# Minibinder design against an Aquimarina lipoprotein-sorting protein

The target is an outer membrane lipoprotein-sorting protein from Aquimarina, or possibly one domain of it. Its site spans several strands, neighboring loops and a short helical stretch, mixing charged side chains with aromatic and aliphatic ones.

Target sequence: MNKILLSVLTILLIQFASAQRTYMFDRLFEFSYQESLNLPKVKELVLTNSKNNDYYLLVQDDGKTDLKLYFHKRNNLQSTFYLDKKAFSEANRINLDCDLVERVRIKKRDLKYSKKFIFENLKDTIINDTVFNHILFKIKSKKHIPPKQRKVYDVHFITYKYKRQEYPFLGTNYVYLSWKQMINRDDFDLGIIKEQYAINRNGKQYIYRLVKFSNIENKYISVPEACDYSQ

Starting minibinder, 89 residues: MLVRDYMDEDGPRRLLNELRKLYDFLAEALKRASGEEAEEIRKTMRDLARAMRIVAAVNPKDEVSIYNALKEVERDYDLAKALVNRLKR

Co-folded model of the target and the binder:
């Protein structure tokens, strides 16, 4: 084999093997989560980047020896995987295999509804003698009432009054898309959510209640470029 | 997360269909597998068969029954889906 050809092939292989995209997390939210008021409360951890809410990491205890992890980069890719609790707590960096990565395309429904809903400041709410913002994400007009699909609903945010900006955790994609498109984001203090819930004819659903908020030492997820669909 | 997609009266039926699709794919893949891969496929198929029985027994008008079933089978579904994705590559 020609030495020049071998050298070129070696350089290409090294570049291919080393090509990775890294995602950083510097915040930890511990939520008590309920699907509805009639169902059990479960602990759900959310890792976020305080300056970029285009991705997040959900961590759930599955009731066994492992944690279930869900990395989501909005409208791009997602990954569901399991780690034992010690491995997660000790890891500074989690390297994903492409076997574990799925492509996520933007859904036309989410684009449609992101334009039909708006954020609105409501009267402040008091919880245990502390005053909180109350922000409603609601449909603009009754003519735009969402179909019977369970994933399209009004969302309430009860948030801390803070001066500094945090990029909010927004679990619902059409809420995120509407927030990202919004010109007047500074009118809404969504940075630290005390409570978030959906309202439908059956009452409160998808209820998050903050138990603990922490700054954390940077934690990373790395994804091979071959399966990182961020174009 | 199964509760995000299957927490409705038709949800158990739709999930059962998805579990059957994963099972059938793995059954076909098993014909060409050997060694540790074949054992992984067999174990995953047993876990899916159990998951399908749990989902088939759900009372679709009982929110708690649906929720409990979805939580019980979630890991089996996630792992089977991951194995199927790996085998398709």

The binder meets the site mainly through its N-terminal loop and third helix. All structures and outcomes here are computed predictions, untested in the laboratory. Each round makes changes to the best binder so far, called the parent sequence.

## Helix 3 and the ends of the chain

Round 1 makes E74D, R75T and D78S in helix 3. Binder E74 and D78 form salt bridges with target K68, while R75 pairs with target D62 and D66. R75 and D78 also rest on target Y82. The calculation strongly disfavors the variant and finds no reliable bound arrangement. The shorter side chains probably cannot maintain this network of complementary charges.

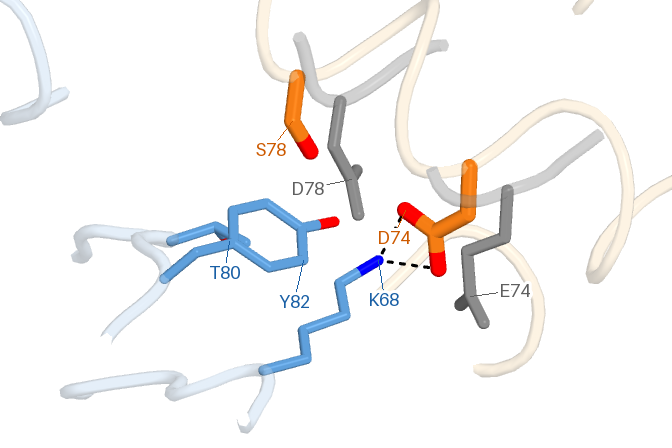
D78S and E74D near target K68, T80 and Y82, with old side chains gray, new ones orange and target residues blue. Dashes in these pictures mark polar contacts in a single prediction; the text follows the consensus of the predictions, so the two can differ.

Round 2 combines M1I, V64Q and N85R. Binder M1 lies against target L58 and Q60, V64 grazes target L39, and N85 just reaches target D99 and E102. The set is predicted to improve binding and becomes the parent sequence. I1 moves onto target Y70, and Q64 makes only light contact. R85 bridges to target E102 and hydrogen-bonds to the target D99 backbone, plausibly outweighing the loss of binder R89's salt bridge to that aspartate.

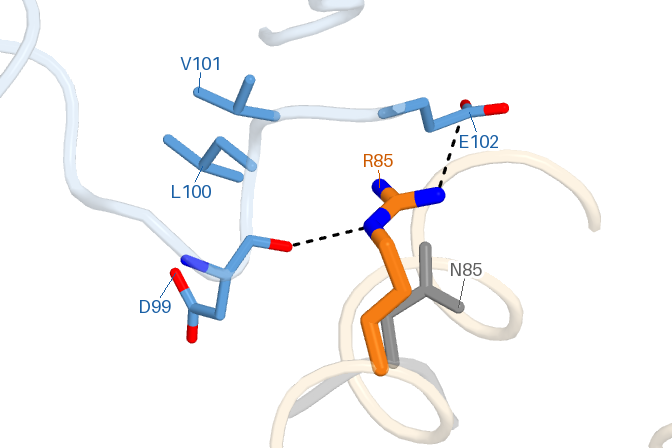
N85R beside target D99, L100, V101 and E102.

Round 3 tries K71R, at a lysine that brushes target Q60, and R85E, at the arginine engaging target D99 and E102. This variant is expected to be a much weaker binder. R71 only skims target V42, and E85 holds no lasting contact, probably because the acidic patch repels it.

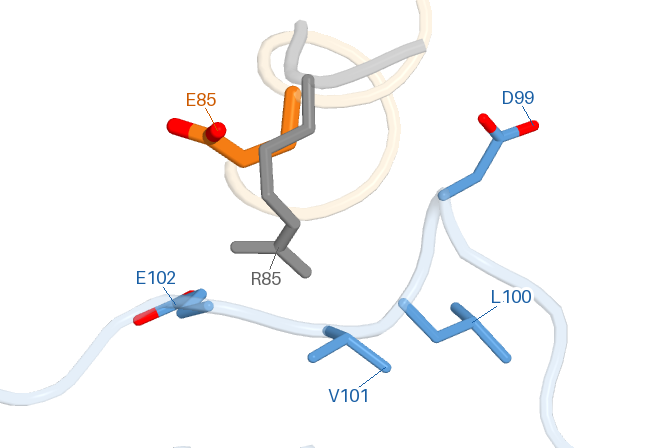
R85E beside target D99, L100, V101 and E102.

Round 4 introduces Y67K and R75L. Binder Y67 covers target L39 and P40, and R75 pairs with target D62 and D66. The changes are computed to be highly unfavorable, and the binder can no longer be placed with confidence. Losing the aromatic ring, the salt bridges or both could be responsible.

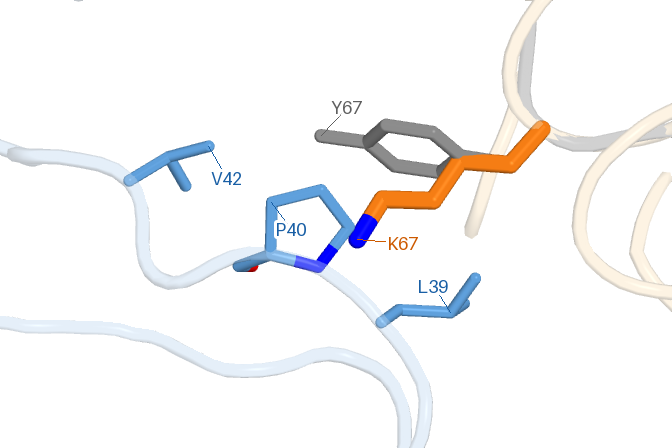
Y67K laid onto the parent's pose, with target L39, P40 and V42.

Round 5 pairs M7H, at a loop residue resting on target E35, with E74Y, at a salt-bridge partner of target K68. Together they are expected to reduce affinity. H7 adds contact with target L39 and hydrogen bonds to target K204, while Y74 hydrogen-bonds to target D62. The tyrosine still touches target K68, but the missing charge pair may cost more than these additions return.

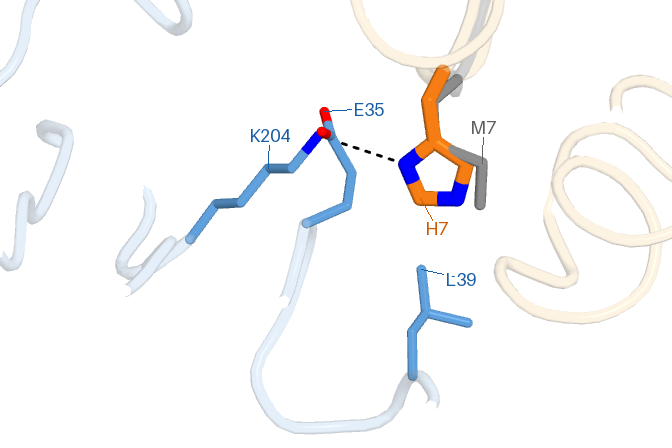
M7H with target E35, L39 and K204.

Round 6 makes E63D and R75F. Binder E63 hydrogen-bonds to target S36 and meets target L39 and K204, and R75 links target D62, D66 and Y82. The pair is predicted to impair binding severely, leaving no dependable pose. Aspartate may fall short of the glutamate's partners, and phenylalanine cannot offset the target's acidic charges.

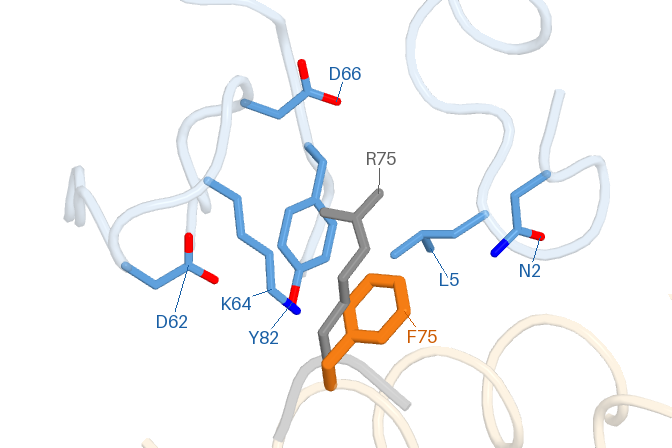
R75F among target N2, L5, D62, K64, D66 and Y82.

## The N-terminal loop and the patch around target D99

Round 7 brings in V3I and A82P. Binder V3 sits against target E35, and A82 scarcely reaches target D99 and L100. The calculation favors this variant, which becomes the parent sequence. I3 keeps its contact, and P82 settles onto both target residues. Binder I1 gains a backbone hydrogen bond to target K68, L2 meets target Y70, and R4 meets target Y206. Proline usually strains a helix, but its compact ring may fit here. The gain could equally come from the reseated loop.

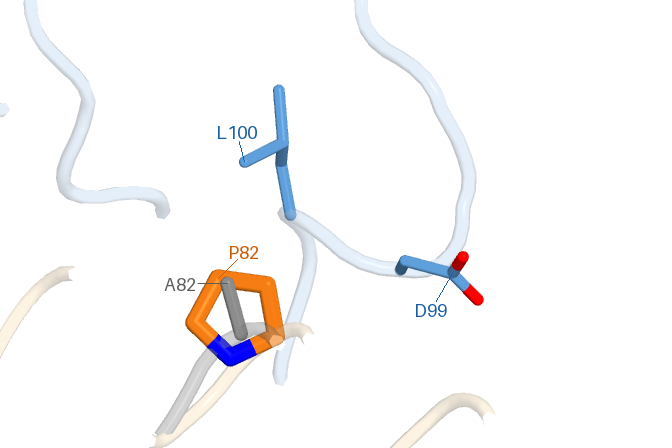
A82P next to target D99 and L100.

Round 8 tests D5K, P82M and R86K. Binder D5 has no regular partner, P82 lies on target D99 and L100, and R86 also leans on target D99. The changes are expected to reduce affinity sharply. M82 shifts to target F81, while K5 and K86 only graze target K151 and D99, respectively. Binder I1 and L2 lose their hold on target K68 and Y70, suggesting a poorer fit at both ends of the chain.

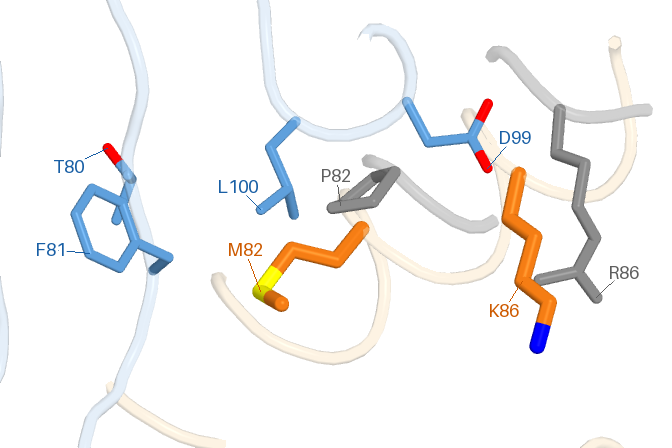
P82M and R86K with target T80, F81, D99 and L100.

Round 9 makes R4F, where the arginine lies against target Y206, and K81Q, where the lysine pairs with target E102. The result is disfavored by the calculation. F4 merely brushes target K151, and Q81 finds no stable partner. Either the lost salt bridge or the disturbed loop could explain it.

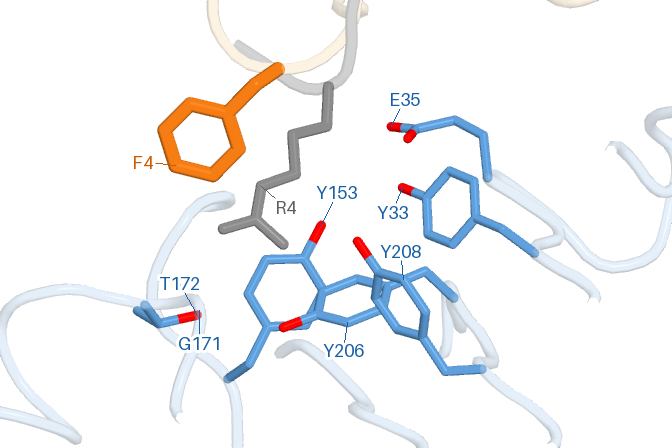
R4F amid target Y33, E35, Y153, G171, T172, Y206 and Y208.

Round 10 couples R4M, again at the neighbor of target Y206, with K71A, at a lysine lacking persistent contact. This combination is predicted to impair binding. M4 hardly reaches target E35, A71 stays clear of the target, and binder I1 loses its hydrogen bond. With position 71 apparently idle, the missing arginine is the likelier cause.

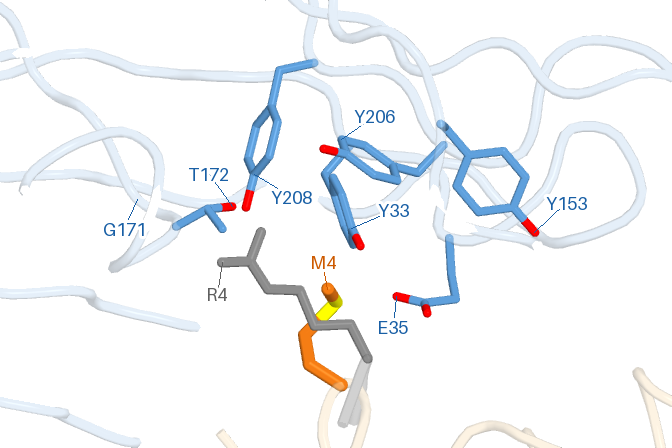
R4M amid target Y33, E35, Y153, G171, T172, Y206 and Y208.

Round 11 applies R4N, E63L and R89L. In this parent sequence, R4 touches target Y206, E63 hydrogen-bonds to target S36, and R89 again bridges to target D99. A far weaker binder is expected. N4 and L63 make only glancing contacts and L89 no steady one. Binder R86 takes over the bridge to target D99, which seems insufficient against losses in three separate places.

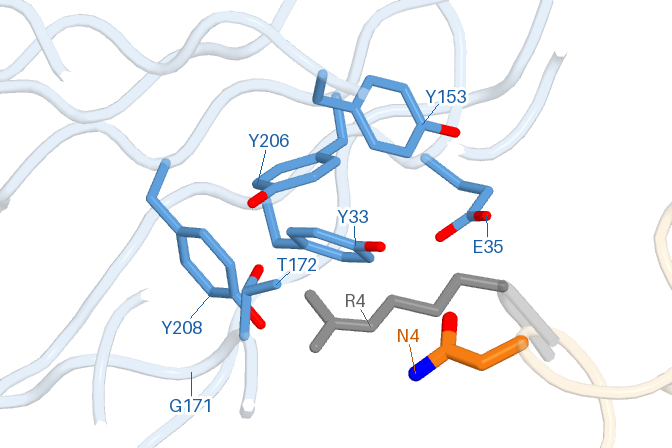
R4N amid target Y33, E35, Y153, G171, T172, Y206 and Y208.

## The strand face and the loop around target L39

Round 12 makes I1M, K71M and R75Y. Binder I1 has its backbone hydrogen bond to target K68, K71 is unengaged, and R75 spans target D62, D66 and Y82. The set is computed to be very unfavorable. M1 moves to target Y33 and Q60, the next three binder residues lose contacts, and M71 remains unengaged. Y75 still meets target Y82 but forms no salt bridges, suggesting that packing cannot replace charge here.

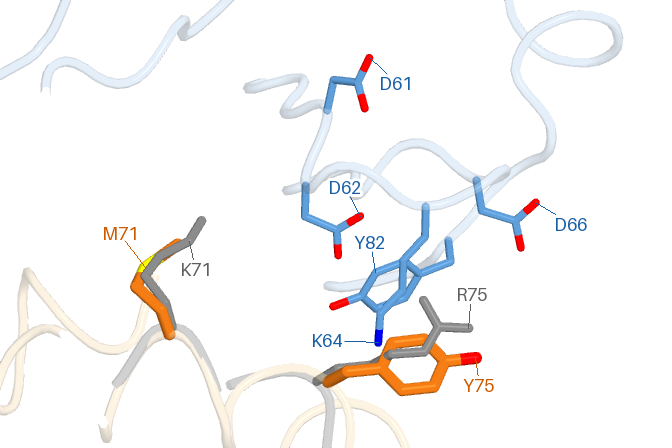
R75Y and K71M near target D61, D62, K64, D66 and Y82.

Round 13 introduces R14Y, Q64F and P82F. Binder R14, in helix 1, sits close to the like-charged target R150 and K151. Q64 touches target L39, and P82 touches target D99 and L100. The calculation disfavors the trio. Y14 disengages, F64 adds target N38, and F82 keeps the proline's partners. Binder D78 and R85 lose some packing, so the added bulk may displace helix 3, though the contacts give no clear explanation.

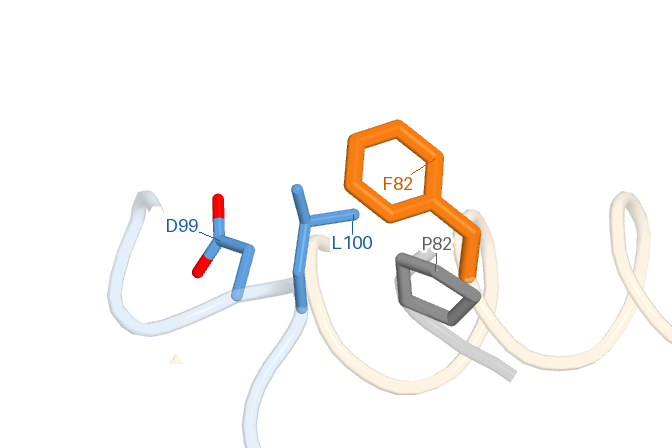
P82F next to target D99 and L100.

Round 14 combines L2F, E63K and Q64H. Binder L2 rests on target Y70, E63 hydrogen-bonds to target S36, and both E63 and Q64 touch target L39. These changes are expected to reduce affinity. H64 gains a hydrogen bond to the target N38 backbone, but F2 and K63 retain only faint contacts, which probably outweighs that gain.

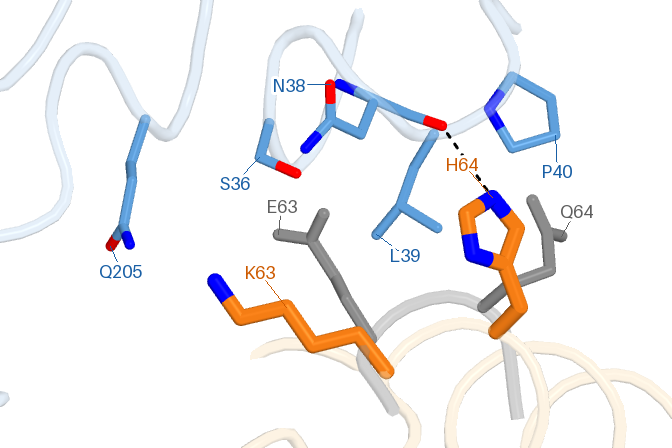
E63K and Q64H with target S36, N38, L39, P40 and Q205.

Round 15 tries M7Q, R14K and Y67F. Binder M7 touches target E35, R14 touches target R150, and Y67 covers target E35, L39 and P40. Predicted binding is essentially unchanged, and the parent sequence stays. Q7 moves to target L39 and K14 loses contact. F67 preserves the ring's packing, suggesting that the hydroxyl is dispensable.

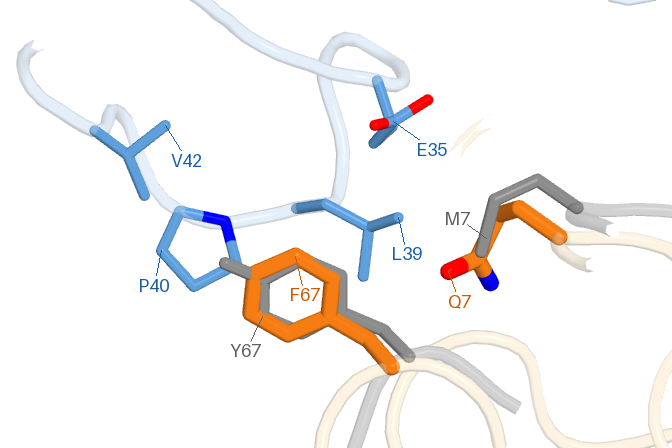
Y67F and M7Q with target E35, L39, P40 and V42.

## The interface as a whole

The best design comes from round 7 and carries M1I, V3I, V64Q, A82P and N85R. It is expected to be a much stronger binder than the starting sequence, and its interface is modelled with confidence.

Final sequence: ILIRDYMDEDGPRRLLNELRKLYDFLAEALKRASGEEAEEIRKTMRDLARAMRIVAAVNPKDEQSIYNALKEVERDYDLAKPLVRRLKR

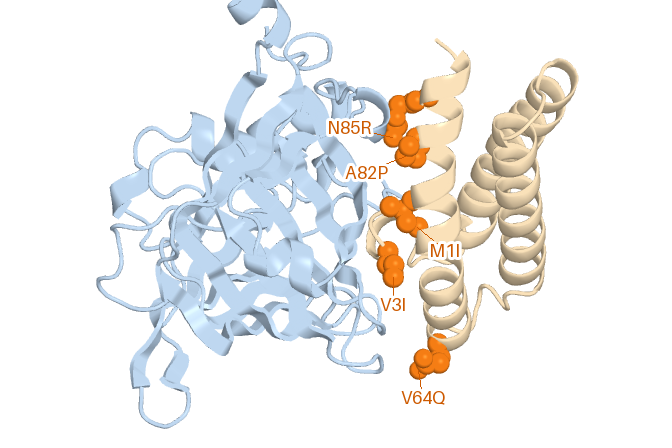
The final complex, with the target pale blue, the binder pale orange and side chains that differ from the start as orange spheres.

No change was made alone, so individual preferences are inferred. The predictions favor a helix whose charges complement the site: acids at binder positions 74 and 78 for target K68, arginine at 75 for target D62 and D66, and basic residues at 81, 85 and 89 for target E102 and D99. They also favor glutamate at 63 for target S36, tyrosine or phenylalanine at 67 over target L39 and P40, and a compact proline at 82. In the binder's N-terminal loop, the preferred pattern is branched aliphatic residues at 1 to 3, followed by arginine.

The calculations argue against replacing binder R75, since every variant lacking it is strongly disfavored. They also discourage replacing R4 or E63, placing an acid at 85, enlarging residue 82, or trading salt bridges for aromatic packing.